Mutating an antibody Fv against a Bacillales aconitate hydratase

The antibody covered a largely helical surface of aconitate hydratase from Bacillales, where nonpolar and aromatic side chains lay among glutamates and glutamines. All structures and changes in binding described here were computed from modelled interfaces, and none was measured.

Target sequence: MKTVMNIKQKMEFKWGEIIATKNKREALFDKFEANKDRISELYFELEIKQLQYMYLKREQLTEMKRTTMIPDSIMRIDKMNEACIQLSQKKLIEYGYKELLEQEGLI

Starting antibody: VH: EVQLVESGGGLVQPGRSLKLSCLASGSTSGIYSKKWIRQAPGKGLEWVASINSMGNRIYYADTVKGRFTISRDNARNTLYLQMTSLRSEDTALYYCAAARGIPGGYYILFWGPGTVVTVSS VL: EIVLTQSPTTMAASPGEKVTLNCLASSSVKYITWYQQKSGASPKLWIYGTSNLASGVPNRFSGSGSGTSYSLAISSMEAEDVATYYCLHHGGGNRLTFGAGTKLELK

Backbone model:
Amino acid sequence: MKTVMNIKQKMEFKWGEIIATKNKREALFDKFEANKDRISELYFELEIKQLQYMYLKREQLTEMKRTTMIPDSIMRIDKMNEACIQLSQKKLIEYGYKELLEQEGLI
Amino acid sequence: EVQLVESGGGLVQPGRSLKLSCLASGSTSGIYSKKWIRQAPGKGLEWVASINSMGNRIYYADTVKGRFTISRDNARNTLYLQMTSLRSEDTALYYCAAARGIPGGYYILFWGPGTVVTVSS
Amino acid sequence: EIVLTQSPTTMAASPGEKVTLNCLASSSVKYITWYQQKSGASPKLWIYGTSNLASGVPNRFSGSGSGTSYSLAISSMEAEDVATYYCLHHGGGNRLTFGAGTKLELK
């Protein structure tokens, strides 16, 4: 099957999912009280998708380190991405998603 | 809610190959691991294979390792099971399932109706 | 690897009887999930997180247990409760372990 994507294509697809989830969640705010449980569910779905994106970005940065001389700007992006991963993991663990993260390989 | 529909089952001879598909509706591509679970006639449920949401962690039951390959196409919301070297003991109803994690650390499964695979000479 | 042993294999109960189905894990687990399967149908989520009833499950059902010993109980058997009940463990590495099931029949 033509299902194999390179890392750039995987990141683009995941970004599209993030935008779609943001838009879906934002559309629910007009009736907040009726939708508050769904708004909360989408908040955590979005957080998980963003963490998946950061893992894809880590993979991309790791490949770049193998194939090029690494400028300081790339090293700063790498450090920032790792810090964002740790913050996202901490947040999701606090909300009870630790076993999901373990099963998905996001911890 | 997640809805799953399997297809691709049929009657095949031992040693042949068959590919199952499972189309998902709803938001399954980003956060759900997916699984194949089978049930032989009159028997219990047996886990066959799992793939995580990203497609980079894959697990098989020992009874199918080396013969079956699970894969997913998240752009098409489709899960696959490529079965080769089929044996009569692979005869079963094959369910597609999506596992959803919920707060508190619990998982629940959403199931399709299944597709029948019969391996018989 | 966790093995789940369900007992009894088959149980018959009269309307109004209390029913208890057992699930024994080979080593300690955090929780057990129960599925109800009627003849010709897909399994339905029945009890999750050991003791939480799924949506639409009658209050006569309950789940309990910890460590290695878990149970599903019906306080008063009804004809619609005739089914096979499976316990399930969500293991590490996205593995699933099912018990062999208990077939509950009407006496």
């Amino acid at each position: 099957m033509k299902t194999v994507m390179n890392i750039k294509q995987k990141m683009e697809f995941k970004w599209g999912e993030i935008i779609a989830t943001k838009n879906k969640r934002e559309a629910l705010f007009d009736k907040f009280e009726a939708n508050k449980d769904r708004i909360s569910e989408l908040y955590f779905e979005l957080e998980i998708k963003q963490l998946q994106y950061m893992y894809l970005k880590r993979e991309q940065l790791t490949e770049m380190k193998r194939t090029t001389m690494i400028p300081d700007s790339i090293m700063r992006i790498d450090k920032m991405n790792e810090a964002c991963i740790q913050l996202s993991q901490k947040k999701l663990i606090e909300y009870g998603y630790k076993e999901l993260l373990e099963q998905e390989g996001l911890i | 809610e997640v809805q799953l529909v399997e297809s691709g089952g049929g009657l095949v001879q031992p040693g042949r190959s068959l590919k199952l598909s499972c189309l998902a509706s709803g938001s399954t591509s980003g956060i759900y691991s997916k699984k194949w679970i089978r049930q032989a006639p009159g028997k219990g449920l047996e886990w066959v294979a799992s793939i995580n949401s990203m497609g980079n962690r894959i697990y098989y039951a020992d009874t199918v390792k080396g013969r079956f390959t699970i894969s997913r196409d998240n752009a098409r919301n489709t899960l696959y099971l490529q079965m080769t070297s089929l044996r009569s003991e692979d005869t079963a109803l094959y369910y597609c399932a999506a596992a959803r994690g919920i707060p508190g650390g619990y998982y629940i499964l959403f199931w399709g109706p299944g597709t029948v695979v019969t391996v018989s000479s | 690897e966790i093995v789940l042993t369900q007992s009894p294999t088959t149980m018959a109960a009269s309307p109004g009887e209390k029913v208890t189905l057992n699930c024994l894990a080979s080593s300690s687990v955090k929780y057990i999930t129960w599925y109800q399967q009627k003849s010709g149908a897909s399994p339905k989520l029945w009890i999750y997180g050991t003791s939480n009833l799924a949506s639409g499950v009658p209050n006569r059902f309950s789940g309990s247990g910890s460590g290695t010993s878990y149970s599903l109980a019906i306080s008063s058997m009804e004809a619609e409760d005739v089914a096979t009940y499976y316990c399930l463990h969500h293991g590490g590495g996205n593995r699933l372990t099912f018990g062999a099931g208990t077939k509950l029949e009407l006496k």

Antibody residues carry H: for the heavy chain or L: for the light chain, and target residues have no prefix. Numbering runs sequentially along each chain, and the CDRs are the antibody's binding loops.

1. The first mutant combined H:S29D/H:N52R/L:N94E and scored far below the starting design. H:Asn52 in CDR-H2 had rested against Glu104 and hydrogen-bonded to its backbone, L:Asn94 in CDR-L3 had lain against Gln103, and H:Ser29 in CDR-H1 had lacked a steady partner. The mutant could not be placed reliably on the target, so its contacts were unknown, and no single mutation could be blamed.

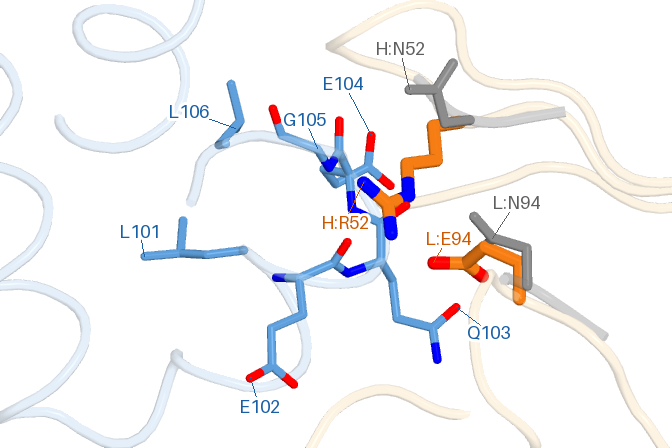
H:N52R and L:N94E are overlaid on the earlier pose near Gln103 and Glu104, with old side chains gray, new ones orange and target residues blue. The close-ups each come from a single predicted structure, whose polar contacts are dashed; the text counts only contacts that most of the models share.

2. With H:S53K alone, predicted affinity fell. H:Ser53 in CDR-H2 had hydrogen-bonded to Gln52 and Glu104, also reaching the latter through its backbone. Lysine might seem a natural partner for glutamate, but no dependable binding position emerged. Its long side chain probably could not reproduce the close-range bonds of a small hydroxyl.

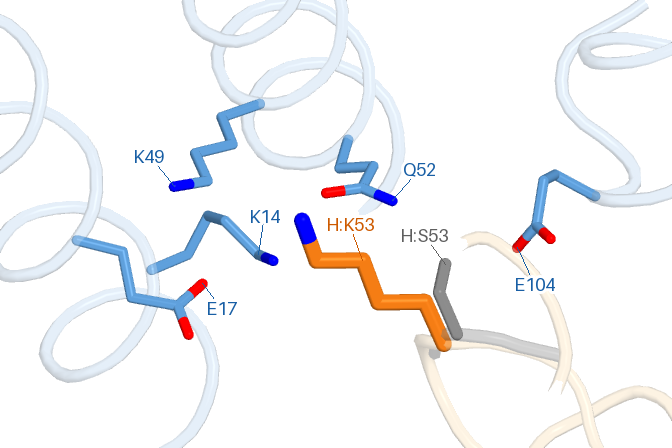
H:S53K is overlaid on the earlier pose near Lys49, Gln52 and Glu104.

3. The H:M54Y mutant scored below the starting design. The flexible H:Met54 in CDR-H2 had nestled against Gln52 and Leu56. A rigid, wider tyrosine ring may have fitted that spot poorly, although the modelled complex was too uncertain to show it.

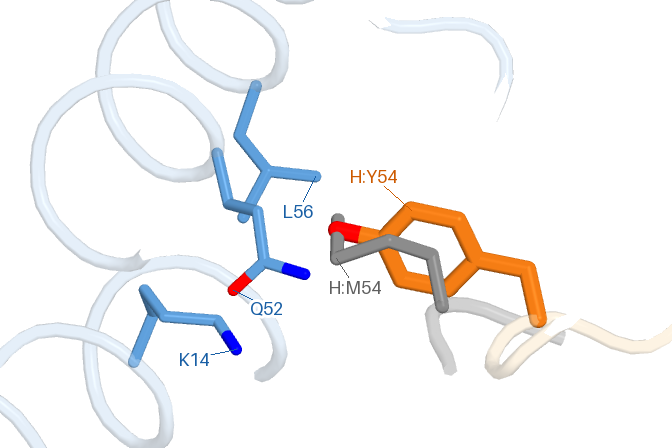
H:M54Y is shown with Lys14, Gln52 and Leu56.

4. H:N52K lowered predicted affinity. It removed the short amide that had bonded to the backbone of Glu104, and left the antibody's placement uncertain. As with the earlier arginine here, a nearby glutamate did not make a positive charge useful, suggesting that size and hydrogen-bond geometry mattered more.

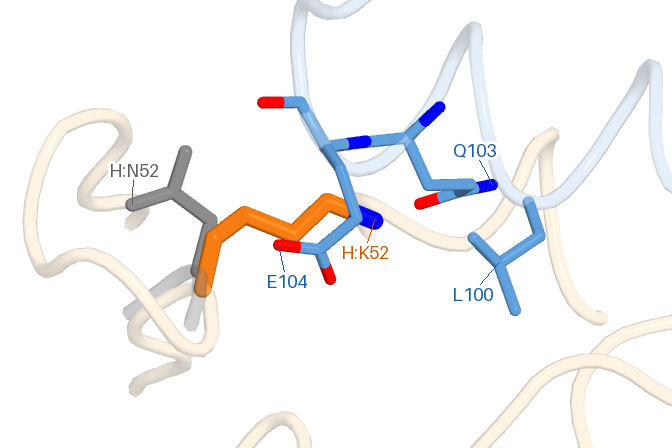
H:N52K is overlaid on the earlier pose beside Leu100, Gln103 and Glu104.

5. For H:I31H/H:S53Y/H:Y107H, predicted affinity fell sharply. H:Ile31 in CDR-H1 had touched Glu45 and Ile48, while H:Tyr107 in CDR-H3 had covered Leu100 and Gln103. Histidines offered less nonpolar surface, and tyrosine put a bulky ring in the polar niche of H:Ser53. Any of these could have hurt, and no trustworthy arrangement was found.

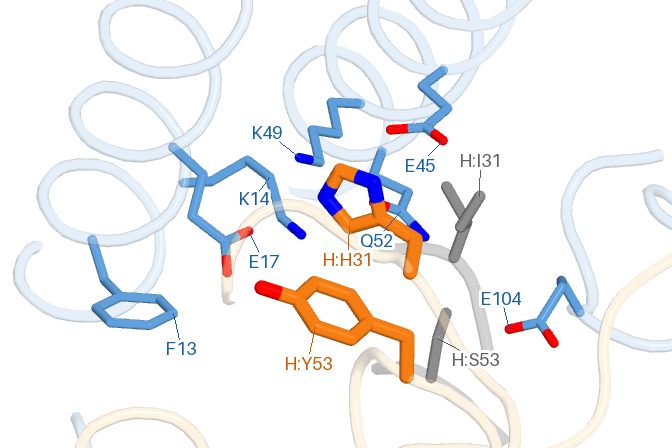
H:I31H and H:S53Y are overlaid on the earlier pose near Glu45, Gln52 and Glu104.

6. H:G30Q/H:I31Y/H:P103V scored far below the starting design. In CDR-H1, the backbone of H:Gly30 had bonded to Gln52, next to the H:Ile31 contacts, and in CDR-H3, H:Pro103 had leaned on Tyr97. Replacing glycine and proline changes which backbone shapes are comfortable, so both loops may have been disturbed, but the new contacts could not be established.

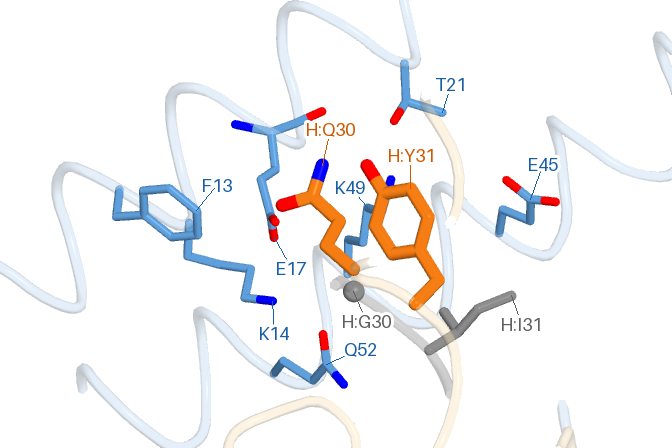
H:G30Q and H:I31Y are overlaid on the earlier pose near Glu45, Lys49 and Gln52.

7. With H:G101A, predicted affinity rose, and this became the best design so far. In CDR-H3, glycine had grazed Tyr97 and Leu100, and alanine only brushed Leu100. Elsewhere, H:Ser29 gained a hydrogen bond to Glu45, and H:Tyr32 settled against Ile48 and Leu100 as H:Ile31 left Ile48. H:Arg100 lost both a salt bridge to Glu41 and an unfavorable approach to Arg38. The added methyl may have acted indirectly, by restricting the loop's shape.

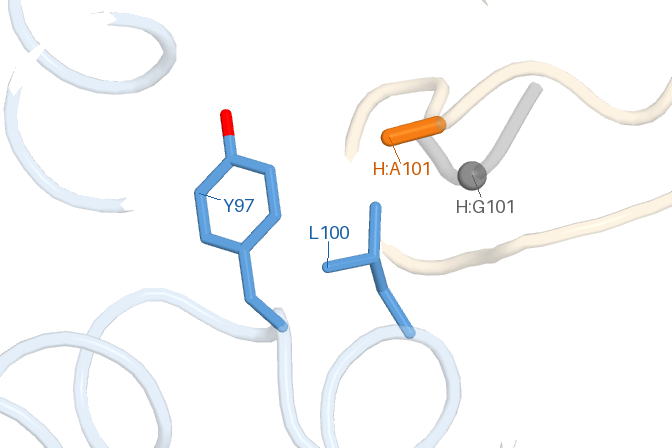
H:G101A is shown beside Tyr97 and Leu100.

8. Adding H:L109A/L:G92S/L:G93N raised predicted affinity greatly, and all three mutations were carried forward with H:G101A. In CDR-L3, L:Ser92 and L:Asn93 lightly touched Gln103, where the glycines had made no lasting contact. Neither H:Leu109 nor H:Ala109 in CDR-H3 engaged the target. These faint contacts did not explain so large a gain. Replacing glycines may have steadied CDR-L3, but none of the mutations was tested alone.

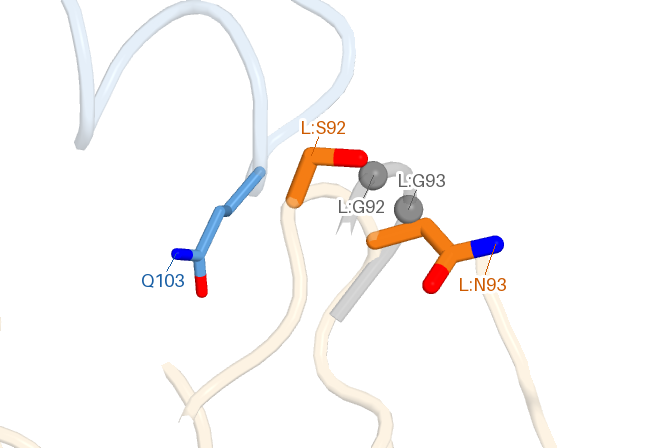
L:G92S and L:G93N are shown beside Gln103.

9. H:I108V left predicted affinity about the same and was not kept. Neither isoleucine nor valine at this CDR-H3 position made a steady target contact, which was consistent with the loss of one carbon mattering little.

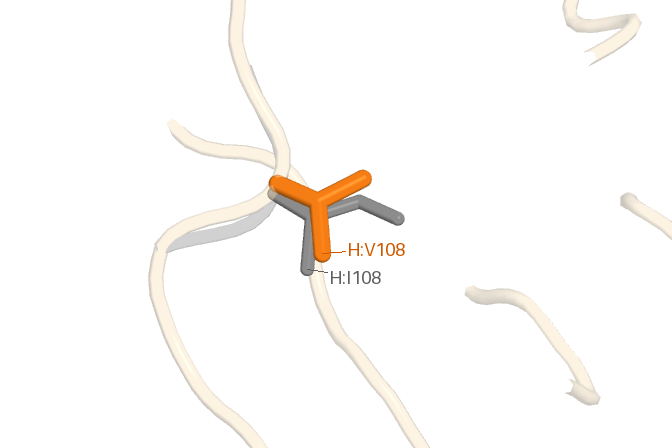
H:I108V is shown with no target residue close enough to draw.

10. The H:G30S/H:G105V/L:Y31S mutant scored below the best design so far. The backbone of H:Gly30 had by now been bonding to Glu45, whereas serine bonded to Glu17. H:Val105 in CDR-H3 skimmed Glu99 instead of Gly96, and removing the L:Tyr31 ring in CDR-L1 ended its contact with Glu99. H:Ile31 gained packing against Glu45, Ile48 and Lys49, but H:Ser29 lost Arg38, and H:Tyr32 lost Ile48 and Glu104.

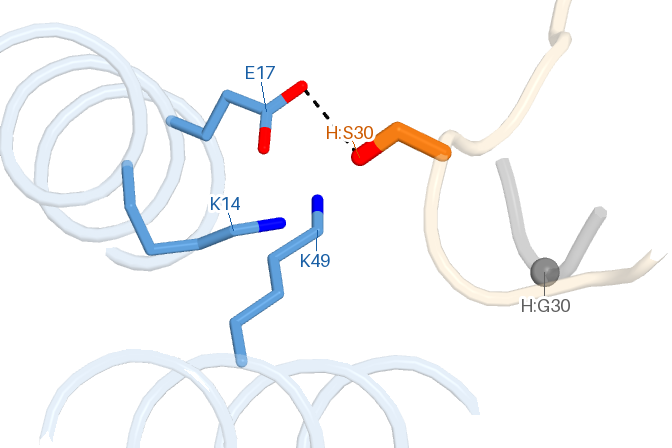
H:G30S is shown near Lys14, Glu17 and Lys49, with the old antibody overlaid on the new pose.

11. Predicted affinity for H:G30S/H:K34M/L:Y31S also fell. H:Ser30 merely grazed Glu45, and L:Ser31 had no steady partner, while neither H:Lys34 nor H:Met34 in CDR-H1 held the target. H:Ser29 exchanged its bond to Arg38 for a backbone bond to Lys49. The recurring losses pointed toward the two mutations shared with the previous mutant.

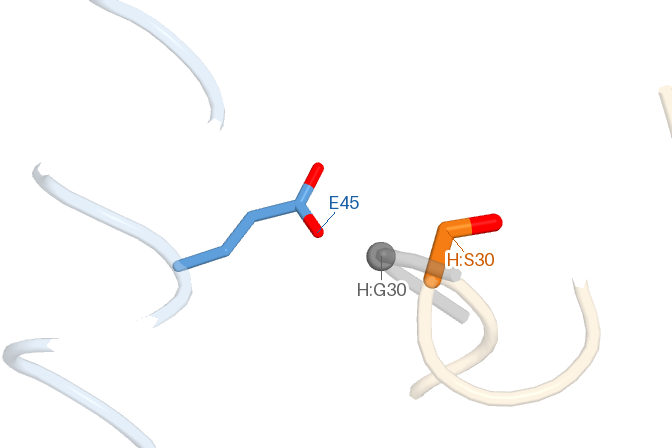
H:G30S is shown beside Glu45, with the old antibody overlaid on the new pose.

12. H:G30S/H:I108V/L:Y31S likewise scored below the best design so far. The antibody shifted, H:Ser30 bonded to Glu17, and L:Ser31 again missed Glu99. H:Ser29 lost Arg38 and Glu45, and H:Tyr32 lost Ile48, although H:Thr28 gained packing with Glu45, and H:Ile31 with Glu45 and Lys49. Since H:I108V alone had been neutral, one or both serines were the likely cause, but their effects were never separated.

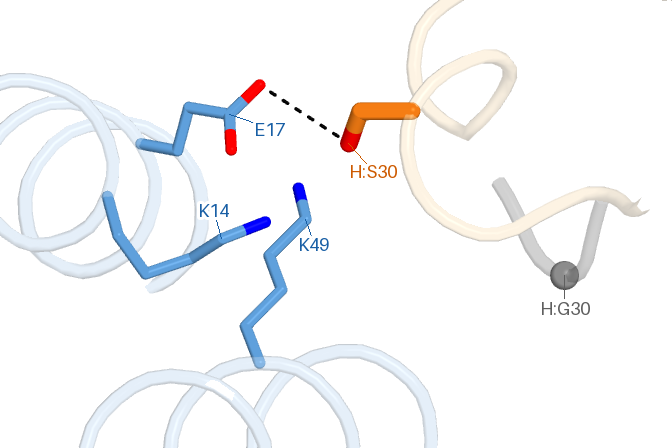
H:G30S appears with Lys14, Glu17 and Lys49, with the old antibody superimposed on the new pose.

13. H:G30R/H:M54L/H:G105Q brought a large fall in predicted affinity. H:Leu54 preserved methionine's contacts with Gln52 and Leu56, but neither H:Arg30 nor H:Gln105 found a lasting partner, and Glu45 lost its bonds to H:Ser29 and the former H:Gly30. Disruption of CDR-H1 was a plausible cause, though retained contacts did not prove leucine harmless.

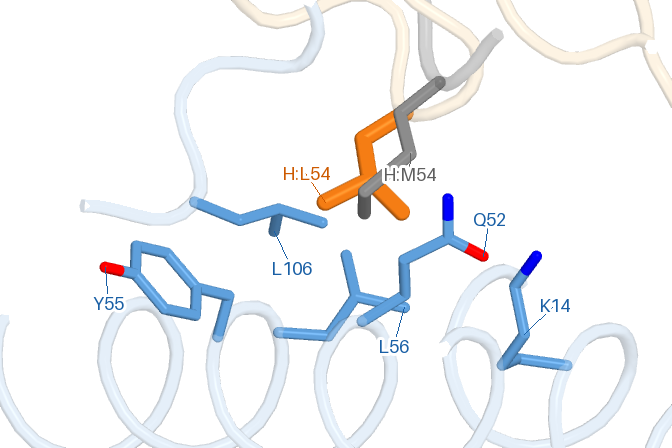
H:M54L is shown with Gln52, Tyr55 and Leu56.

14. The single mutation H:Y32E scored far below the best design so far. This CDR-H1 tyrosine had spanned Ile48, Leu100 and Glu104, whereas glutamate only brushed Glu104. The bonds from H:Ser29 to Arg38 and Glu45, and from H:Gly30 to Glu45, disappeared too. New contacts from H:Ser29 to Lys49 and from H:Ile31 to Glu45 and Ile48 did not compensate. A carboxylate probably suited neither the nonpolar patch nor its acidic neighbor.

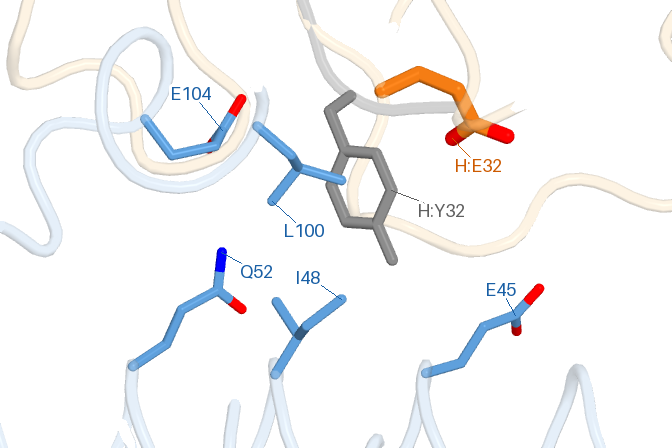
H:Y32E is shown among Glu45, Ile48, Leu100 and Glu104.

15. With H:S29N/H:N52D/H:P103F, predicted affinity fell steeply. H:Asn29 lacked serine's bonds to Arg38 and Glu45. H:Asp52 still lay against Glu104, but lost the backbone bond and brought like charges together. H:Phe103 reached Tyr95 as well as Tyr97, and H:Ala101 gained Tyr97, yet backbone bonds from H:Gly104 to Gly96 and from L:Gly91 to Gln103 vanished. The polar losses apparently outweighed the extra packing.

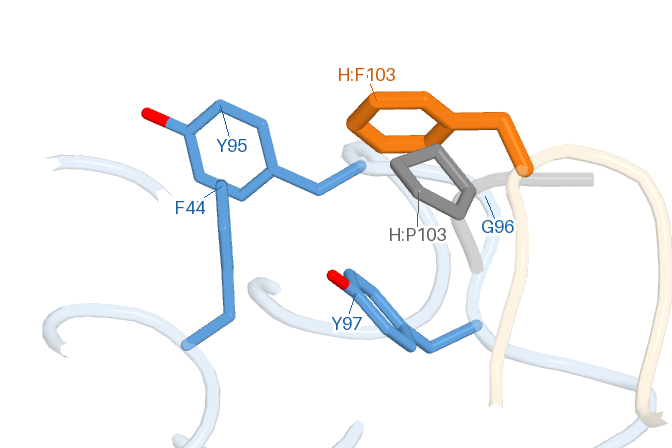
H:P103F is shown with Phe44, Tyr95, Gly96 and Tyr97.

16. H:Y106F/L:G91Q/L:N93T scored below the best design so far. In CDR-H3, H:Phe106 kept the ring's contacts with Glu99, Leu100 and Gln103, but had no hydroxyl to bond to Glu104. In CDR-L3, L:Gln91 lost glycine's backbone bond to Gln103, and L:Thr93 lost asparagine's light touch there. Either missing hydrogen bond could have contributed.

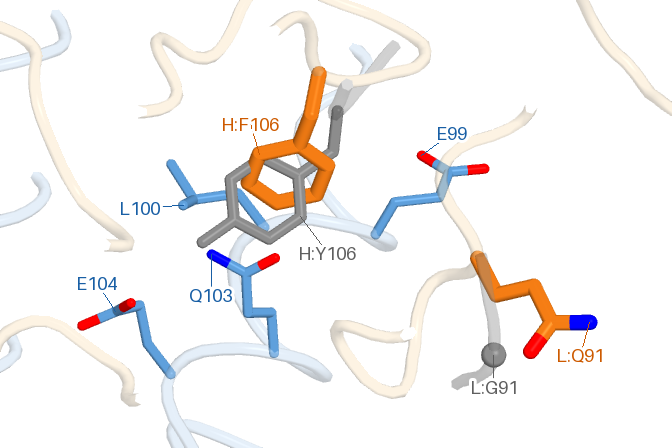
H:Y106F and L:G91Q are shown with Glu99, Leu100, Gln103 and Glu104.

The best design overall was mutant 8, carrying H:G101A/H:L109A/L:G92S/L:G93N. Its predicted affinity was far above that of the start, and its interface was modelled with moderate confidence.

Final antibody: VH: EVQLVESGGGLVQPGRSLKLSCLASGSTSGIYSKKWIRQAPGKGLEWVASINSMGNRIYYADTVKGRFTISRDNARNTLYLQMTSLRSEDTALYYCAAARAIPGGYYIAFWGPGTVVTVSS VL: EIVLTQSPTTMAASPGEKVTLNCLASSSVKYITWYQQKSGASPKLWIYGTSNLASGVPNRFSGSGSGTSYSLAISSMEAEDVATYYCLHHGSNNRLTFGAGTKLELK

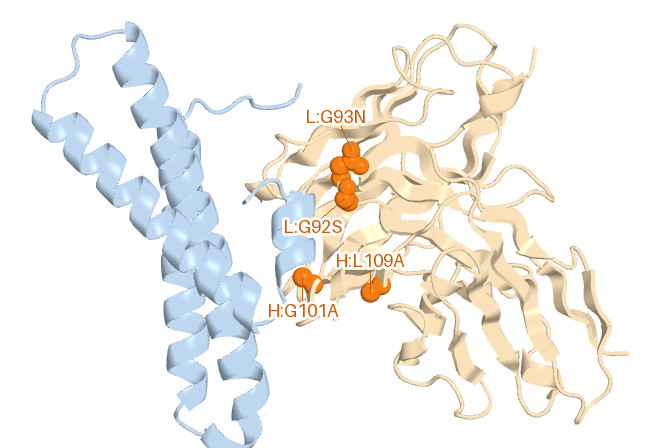
The whole final complex is shown with the target pale blue, the antibody pale orange and side chains that differ from the start as orange spheres.

For this target, the predictions favored tyrosines at H:32 and H:106 over the patch formed by Ile48, Leu100 and their neighbors. Around it, they favored small or neutral polar residues: H:Ser29 and H:Gly30 near Arg38 and Glu45, H:Asn52 and H:Ser53 at Glu104, and L:Gly91 and L:Asn94 at Gln103. Further packing came from H:Met54 on Leu56, H:Pro103 on Tyr97, L:Tyr31 on Glu99, and the framework residues H:Asn74 and H:Ala75 on Phe13.

The predicted gains came from modest changes at positions with little direct contact, namely H:Ala101 and the combination of H:Ala109, L:Ser92 and L:Asn93. The predictions disfavored charge at H:32, H:52 or H:53, and tyrosine at H:54. Mutants that replaced H:Gly30, shrank L:Tyr31 or removed the H:Tyr106 hydroxyl also scored lower, though those changes were only tried alongside others.